# Editing a nanobody against the Calx-beta domain of sodium/calcium exchanger 1

The target was a Calx-beta domain of human sodium/calcium exchanger 1. The site consisted mainly of beta strands and adjoining loops, with hydrophobic side chains set among charged ones. Every structure and binding outcome described here was computed, and none was measured experimentally.

Target sequence: VNTEVTENDPVSKIFFEQGTYQCLENCGTVALTIIRRGGDLTNTVFVDFRTEDGTANAGSDYEFTEGTVVFKPGDTQKEIRVGIIDDDIFEEDENFLVHLS

Starting nanobody (VHH) sequence: QVQLQESGGGLVQPGGSLRLSCAASGFALGDYWMSWVRQAPGEGREWVSVIEGYNDKPYYVDSVKGRFTIARDNVKNTLYLLMDSLKSDDTAVYYCAKLDKDEGYFQVRYWGQGTQVTVSS

Backbone model:
Amino acid sequence: VNTEVTENDPVSKIFFEQGTYQCLENCGTVALTIIRRGGDLTNTVFVDFRTEDGTANAGSDYEFTEGTVVFKPGDTQKEIRVGIIDDDIFEEDENFLVHLS
Amino acid sequence: QVQLQESGGGLVQPGGSLRLSCAASGFALGDYWMSWVRQAPGEGREWVSVIEGYNDKPYYVDSVKGRFTIARDNVKNTLYLLMDSLKSDDTAVYYCAKLDKDEGYFQVRYWGQGTQVTVSS
């Protein structure tokens, strides 16, 4: 059962535009898009984020990143970037997670 | 060296008012986004308000909108939080924060020691 969102719903939702982002080990950074949609978009909202190891490890495969995104009134989209460490050693596909709170 | 010193907290009755100050040194306060953040006992930190660098546009979370005013005096290099219509839920230690912009988001690298605000009947 899906939750419907109408223009009269006061609660907006904050989420990543895609559930998964991919980049090659030499991409430099991976860009993630955070979306605010629905509800009352005239409010100011702070969204904290933090990376977490999956099979990739902070400091060796990607840069640990944490911070806060500010959605000002009317903002619907913000981009954050996470650094990818490329040491020229062949590695199998690895992943890490980014949490919103 | 960057330093932030909060003051102006105290005990106040519900419906009362307080003015918090944050004296900044080591940087020009007007060049940066600045924020007030609060932490109630046993809870995580909660963002309260932010003011933009250069243009002084203020923004507030809904729980304080209409009651709190963030402002700064660039001559005194001081950030203020004017709090009116205080409620018991506003009881917390209030921190001043300097926001450093990075790749689409903000990090707080400098906090003051905080000033206690207690709203109790």
């Amino acid at each position: 059962v899906n939750t419907e969102v109408t223009e009269n719903d006061p609660v907006s939702k904050i989420f990543f535009e895609q559930g998964t982002y991919q980049c090659l080990e030499n991409c430099g950074t991976v860009a993630l898009t955070i979306i605010r949609r629905g509800g009352d978009l005239t409010n100011t909202v702070f969204v904290d984020f933090r990376t977490e190891d999956g099979t990739a490890n902070a400091g060796s495969d990607y840069e640990f990143t944490e911070g806060t995104v500010v959605f000002k009134p009317g903002d619907t989209q913000k981009e954050i970037r996470v650094g990818i460490i490329d040491d020229d050693i062949f590695e199998e596909d690895e992943n890490f997670l980014v949490h919103l709170s | 060296q960057v330093q932030l010193q909060e003051s102006g907290g105290g005990l106040v009755q519900p419906g009362g008012s307080l003015r918090l100050s944050c004296a900044a040194s080591g940087f020009a306060l007007g060049d940066y986004w600045m924020s007030w953040v609060r932490q109630a006992p046993g809870e995580g930190r909660e963002w309260v308000s932010v003011i933009e660098g250069y243009n002084d546009k203020p923004y507030y979370v809904d729980s304080v909108k209409g009651r709190f005013t963030i402002a700064r005096d660039n001559v005194k290099n001081t950030l203020y939080l004017l709090m009116d219509s205080l409620k018991s839920d506003d009881t917390a230690v209030y921190y001043c924060a300097k926001l450093d912009k990075d790749e689409g988001y903000f990090q707080v690298r400098y906090w003051g020691q905080g000033t206690q605000v207690t709203v109790s009947s």

Numbering is sequential along each chain and follows no antibody scheme.

In the starting model, the binder's Trp47, Val50 and Val61 gathered around target Phe46. In the binder's CDR3, Tyr105 lay against target Phe49 and Ile80, and Phe106 formed a backbone-to-backbone hydrogen bond with target Thr68. Each variant was built on the best design so far, called the incumbent, and its edits were kept only if it outperformed that design.

## Q107R

Applied to the binder's CDR3, Q107R was predicted to be neutral for binding. Gln107 had hydrogen-bonded to the backbone of target Glu66, whereas arginine only grazed that residue. The bond therefore seemed dispensable.

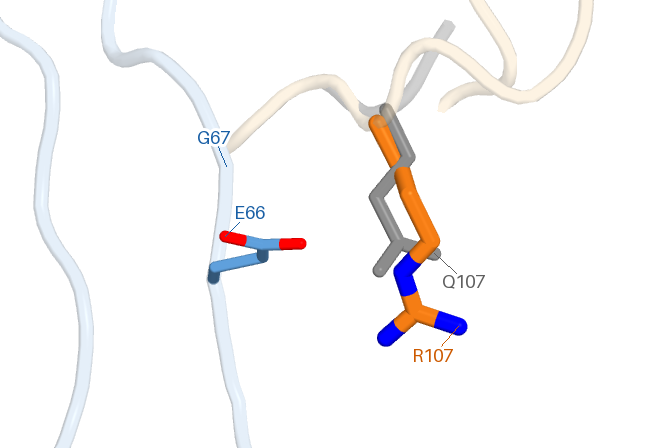
Q107R beside target Glu66 and Gly67, with the old side chain in gray, the new one in orange and target residues in blue. Throughout, dashed lines are the polar contacts of just the one model drawn; only those that persist from model to model count as bonds in the text.

## F106H

F106H, in CDR3, tied with the incumbent in predicted binding. Histidine kept the backbone bond to target Thr68 but gave up the contact with target Val70. Binder Trp33 now met Val70, which may have compensated.

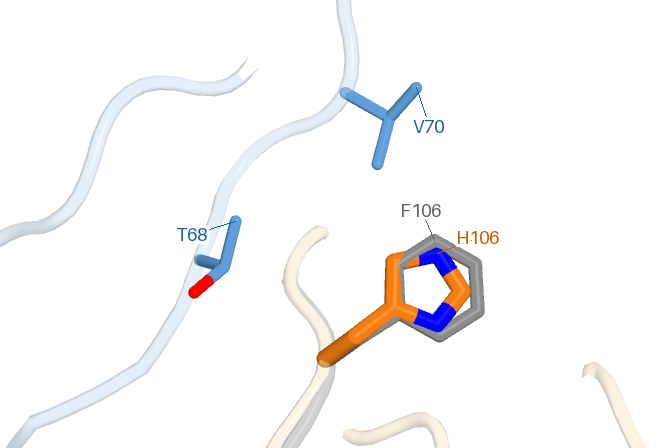
F106H with target Thr68 and Val70.

## E52Y+Y59E+E103D+F106W

In the E52Y+Y59E+E103D+F106W variant, modelled recognition of the target was far poorer than in the incumbent. These CDR2 and CDR3 positions had supplied, among other contacts, a salt bridge from binder Glu52 to target Lys72 and packing against target Thr44, Val70 and Arg81. The variant could not be placed reliably, and no single edit could be blamed.

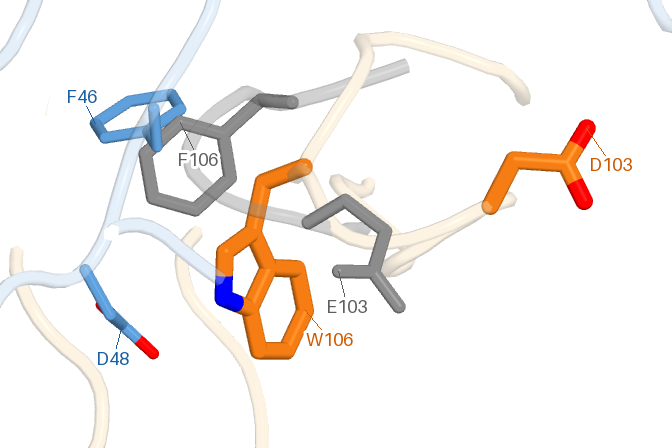
F106W and E103D with target Phe46 and Asp48, the old binder superimposed on the new pose.

## Y59Q

Y59Q, in CDR2, was predicted to be detrimental to binding. Tyr59 had rested against target Thr44, Lys72 and Pro73, and with glutamine the binder's position became uncertain. A flexible polar amide probably could not replace the ring's nonpolar surface.

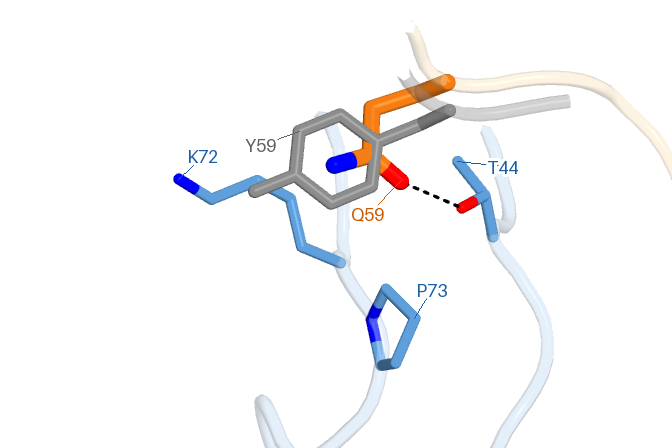
Y59Q with target Thr44, Lys72 and Pro73.

## F106N

Between F106N and the incumbent, the predicted binding advantage lay heavily with the incumbent. Phenylalanine had engaged target Thr68 and Val70, but asparagine yielded no dependable arrangement. Since histidine had been tolerated, the likely difficulty was polarity combined with small size.

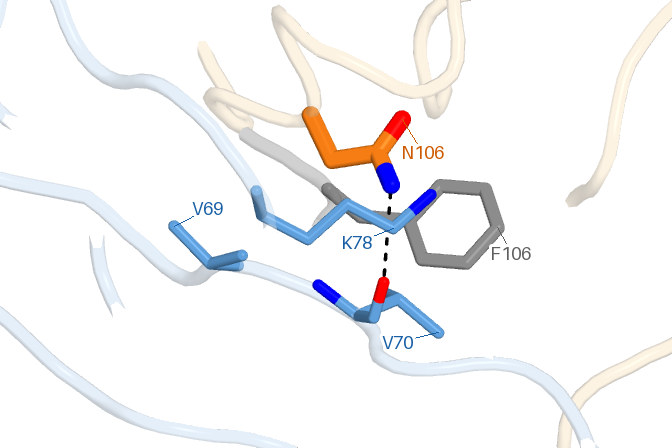
F106N with target Val69, Val70 and Lys78, the old binder overlaid on the new pose.

## G104D

In the CDR3 variant G104D, predicted recognition improved over the incumbent. Glycine had only brushed target Val69 and Glu79. Aspartate settled against target Lys78 and Glu79 and hydrogen-bonded to the Glu79 backbone, and its negative charge may have suited the lysine. Although binder Tyr105 lost contact with target Thr65 and Gly67, this variant became the incumbent.

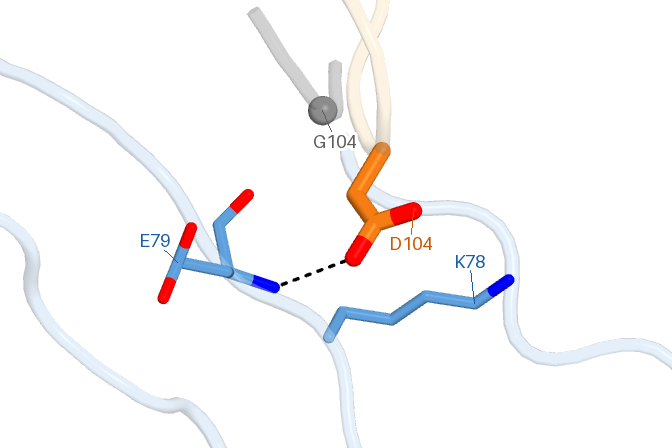
G104D with target Lys78 and Glu79.

## Y59V

Applied to the new incumbent, Y59V was predicted to leave binding about the same. Valine exchanged the contacts with target Thr44, Lys72 and Pro73 for one with target Phe46, which binder Val61 released. A small hydrophobic residue could apparently find alternative packing here, but Tyr59 was retained.

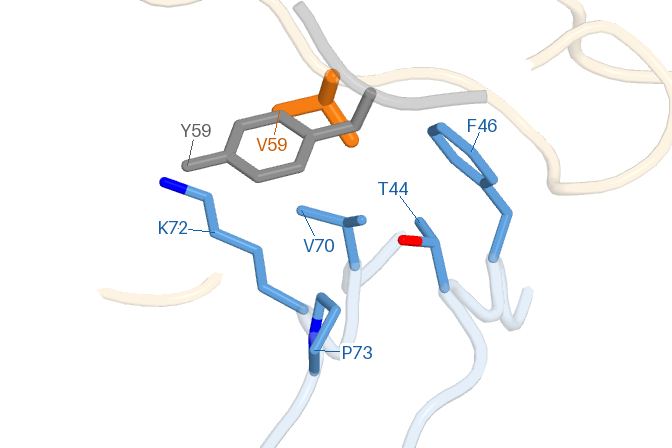
Y59V with target Thr44, Phe46, Val70, Lys72 and Pro73.

## F106Y

F106Y fell far behind the incumbent in predicted binding. Tyrosine kept both the backbone bond to target Thr68 and the packing against target Val70, so its own contacts did not explain the loss. The added hydroxyl may have been poorly accommodated, and binder Glu103 also came near the like-charged target Glu79.

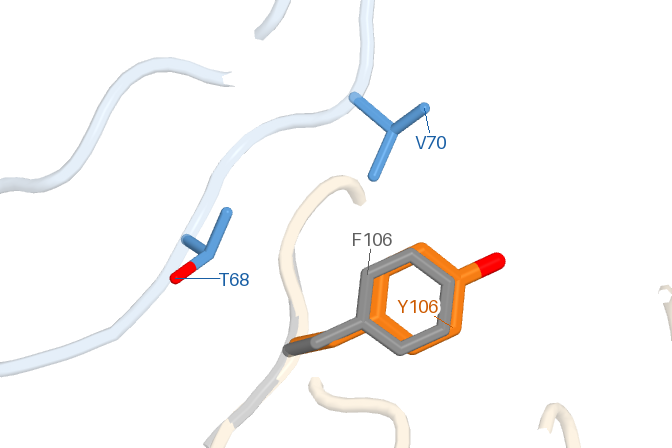
F106Y with target Thr68 and Val70.

## Y59S

With Y59S, computed recognition was much poorer than in the incumbent. The ring that had covered target Thr44, Lys72 and Pro73 was gone, and no trustworthy pose emerged. Together with glutamine and valine, serine suggested that this position needed nonpolar surface.

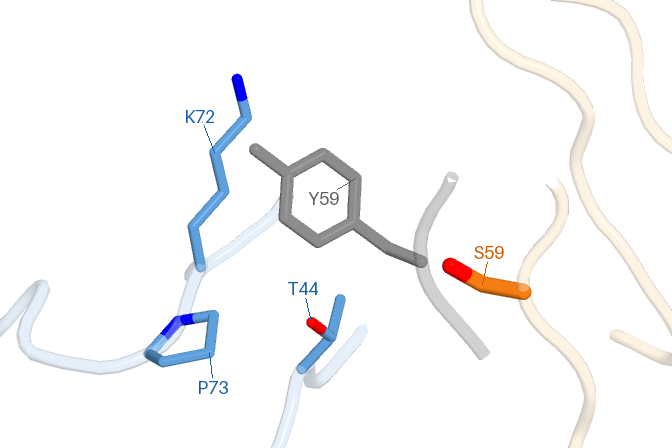
Y59S with target Thr44, Lys72 and Pro73.

## Y105H

The CDR3 edit Y105H was predicted to be strongly detrimental to binding. Tyrosine had contacted target Phe49, Val69 and Ile80, and histidine no longer reached Ile80. Hydrogen bonds from binder Trp47 to target Asp48 and from binder Asp62 to target Asn43 also disappeared. The smaller, more polar ring probably filled this hydrophobic patch less well.

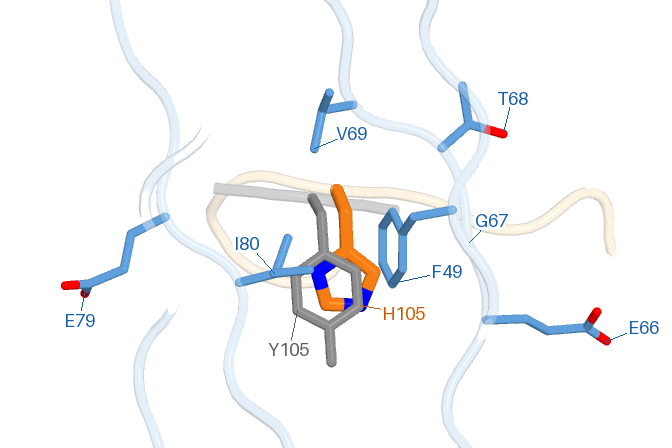
Y105H amid target residues including Phe49, Val69 and Ile80.

## Y59E+D104S+F106N+Q107R

Against Y59E+D104S+F106N+Q107R, the incumbent held a large advantage in predicted binding. The edits replaced residues that had engaged target Lys72, Glu79, Thr68 and Glu66, respectively, and left the complex poorly defined. F106N had been damaging alone, but its share here could not be separated.

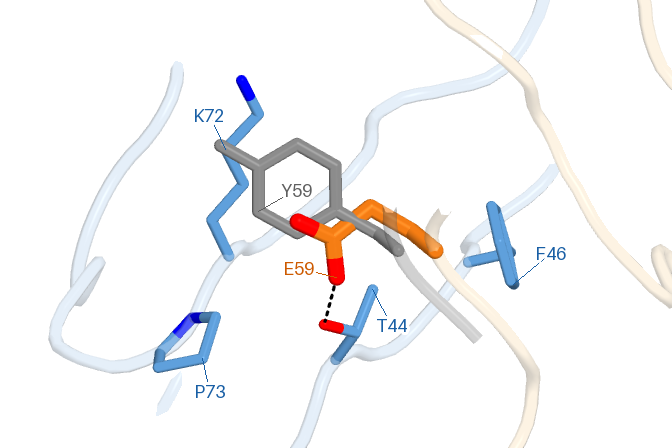
Y59E with target Thr44, Phe46, Lys72 and Pro73.

## G30R+W33Y+F106L+Q107R

In the G30R+W33Y+F106L+Q107R variant, modelled recognition was probably poorer than in the incumbent. Neither new CDR1 residue, Arg30 or Tyr33, held a steady contact. Leu106 preserved the contacts with target Thr68 and Val70, while Arg107 lacked glutamine's bond to target Glu66. Some packing was lost elsewhere, but the cause remained unclear.

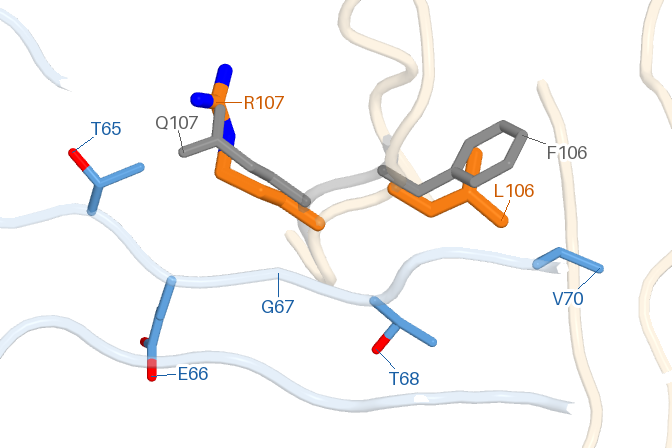
F106L and Q107R with target Thr65, Glu66, Gly67, Thr68 and Val70.

## E103G

Applied to CDR3, E103G was predicted to benefit binding. Neither glutamate nor glycine contacted the target consistently, so direct contacts offered no explanation. Removing a negative charge that had approached target Glu79 in some variants may have helped, as may greater freedom in the loop. E103G joined G104D in the incumbent.

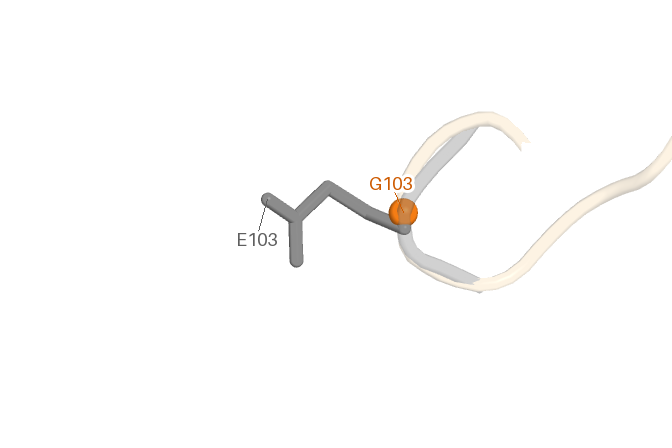
E103G, with no target residue near enough to be drawn.

## N55S

N55S, in CDR2, was level with the incumbent in predicted binding. Neither side chain made a lasting contact with the target, consistent with a position outside the interface.

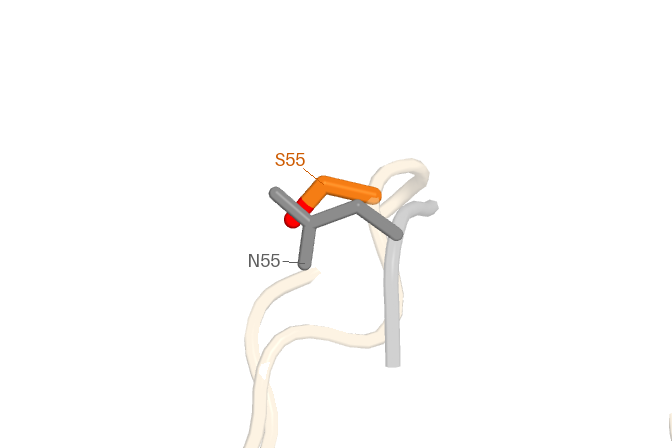
N55S, with no target residue within drawing distance.

## F106L

In the F106L variant, predicted recognition roughly equalled that of the incumbent. Leucine lost the contact with target Val70 but maintained the backbone bond to target Thr68. An aromatic ring thus appeared unnecessary, although the incumbent stayed unchanged.

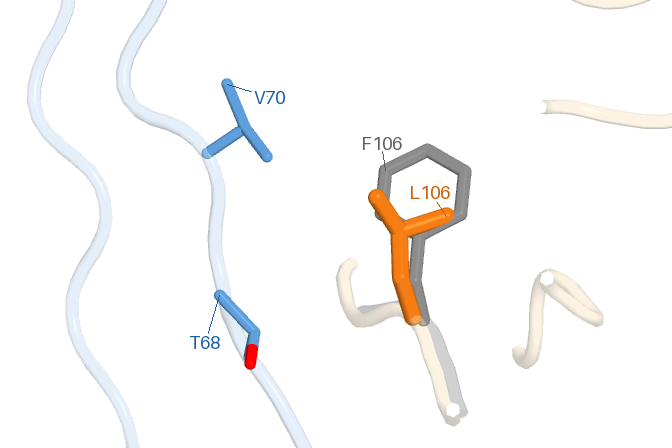
F106L with target Thr68 and Val70.

## G30R+W33Y+D102Y+F106L

Together, G30R+W33Y+D102Y+F106L were predicted to be beneficial for binding. Binder positions 30 and 33 in CDR1 and 102 in CDR3 had no firm target contact before or after. Leu106 kept the backbone bond and leaned on target Thr68 instead of Val70.

The pose shifted, and the binder's framework Arg45 formed a salt bridge with target Asp48 while approaching the like-charged target Arg50. That bridge may have outweighed lost contacts with target Pro73 and the Glu66 backbone. F106L alone had been neutral, and no single edit could be credited. All four were carried forward.

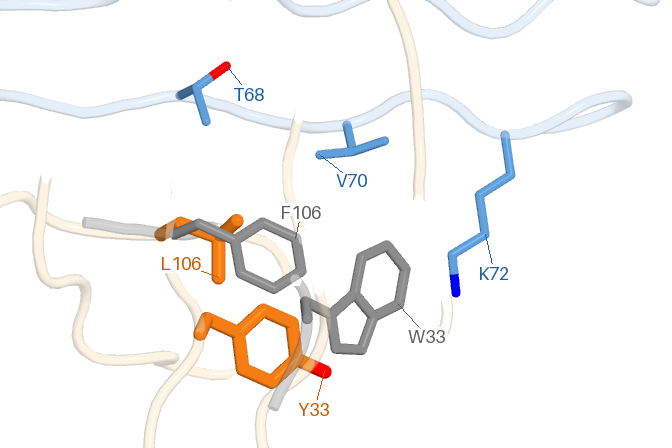
F106L and W33Y with target Thr68, Val70 and Lys72.

## D104W+Y105E+L106N+Q107S

For D104W+Y105E+L106N+Q107S, predicted binding favored the incumbent by a wide margin. This CDR3 stretch had engaged target Phe49, Thr65, Thr68 and Lys78 through Arg81, and its replacement gave no credible pose. Putting a charge at the hydrophobic Tyr105 site was one plausible cause among several.

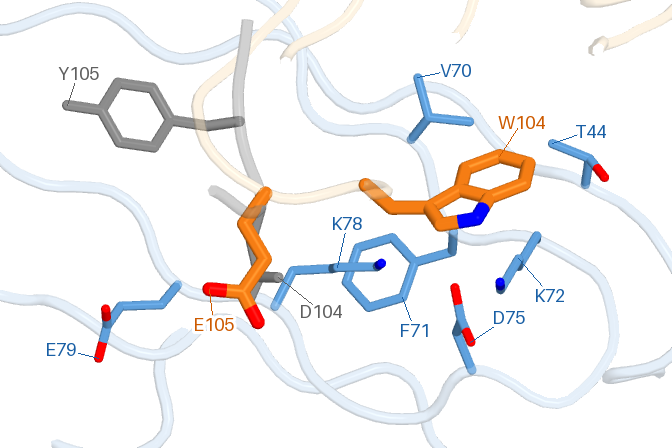
D104W and Y105E with target residues including Val70, Lys72, Lys78 and Glu79.

## Y54K+Y102D+L106N+Q107L

In the Y54K+Y102D+L106N+Q107L variant, computed recognition was far poorer than in the incumbent. Binder positions 54, in CDR2, and 102 remained without steady contacts. Asn106 kept the backbone bond to target Thr68 but not the packing, and Leu107 only skimmed target Thr65, where glutamine had rested. Binder Arg45 also lost its bridge to target Asp48. The edits' individual effects were unresolved.

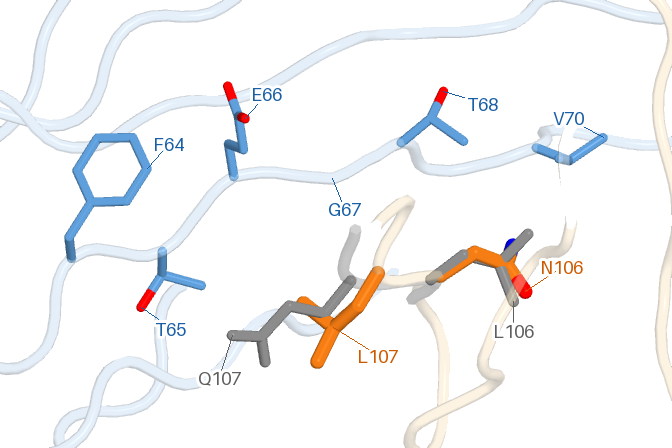
L106N and Q107L with target Phe64 through Thr68 and Val70.

## A28T

Applied to CDR1, A28T was predicted to be detrimental to binding. Neither alanine nor threonine engaged the target steadily, yet binder Arg45 lost its salt bridge with target Asp48, while contacts with target Pro73 and the Glu66 backbone returned. This suggested an indirect effect on the binder's orientation, and the edit was discarded.

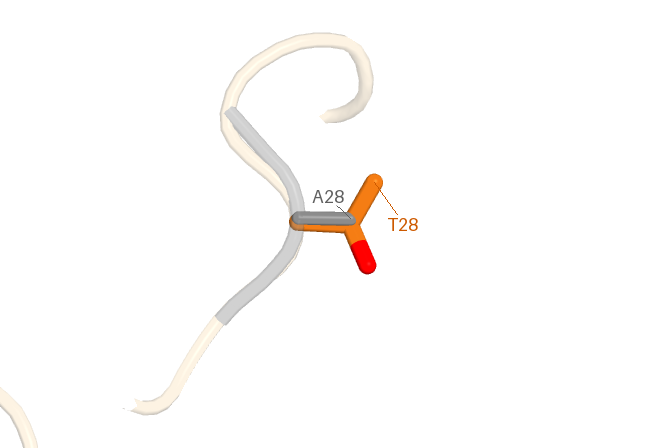
A28T, with the old binder superimposed on the new pose and no target residue close enough to draw.

## G30R+W33Y+D102Y+E103G+G104D+F106L

The best design overall carried G30R+W33Y+D102Y+E103G+G104D+F106L. It was predicted to bind far better than the starting nanobody, with moderate confidence in its modelled interface.

Final sequence: QVQLQESGGGLVQPGGSLRLSCAASGFALRDYYMSWVRQAPGEGREWVSVIEGYNDKPYYVDSVKGRFTIARDNVKNTLYLLMDSLKSDDTAVYYCAKLDKYGDYLQVRYWGQGTQVTVSS

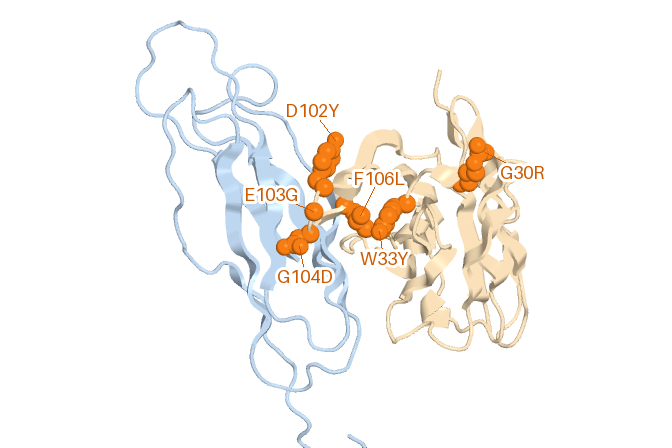
The whole final complex, with the target in pale blue, the binder in pale orange and side chains that differ from the start as orange spheres.

## What the predictions favored

The predictions favored a CDR3 that combined hydrogen bonds to the target's backbone with side-chain packing. At binder position 104, aspartate outperformed glycine, reaching target Lys78 and Glu79. Position 105 appeared to need a large aromatic residue: tyrosine covered target Phe49 and Ile80 and bonded to the Arg81 backbone. Position 106 paired with the backbone of target Thr68 and accepted phenylalanine, leucine or histidine. Glycine was preferred to glutamate at binder position 103, and arginine offered no gain over glutamine at 107.

Beyond CDR3, binder Trp47, Val50, Tyr59 and Val61 surrounded target Phe46, and position 59 favored the nonpolar surface of tyrosine or valine. Binder Arg45 formed salt bridges with target Asp48 and Glu66, and binder Val108 and Trp111 also bonded to Glu66. Of these positions only 59 was edited, so the importance of the others was inferred from the models.

The predictions argued against serine or glutamine at binder position 59, histidine at 105, and asparagine or tyrosine at 106. They also disfavored threonine at 28, so even edits away from the interface should be checked for disturbance of the salt bridge to target Asp48.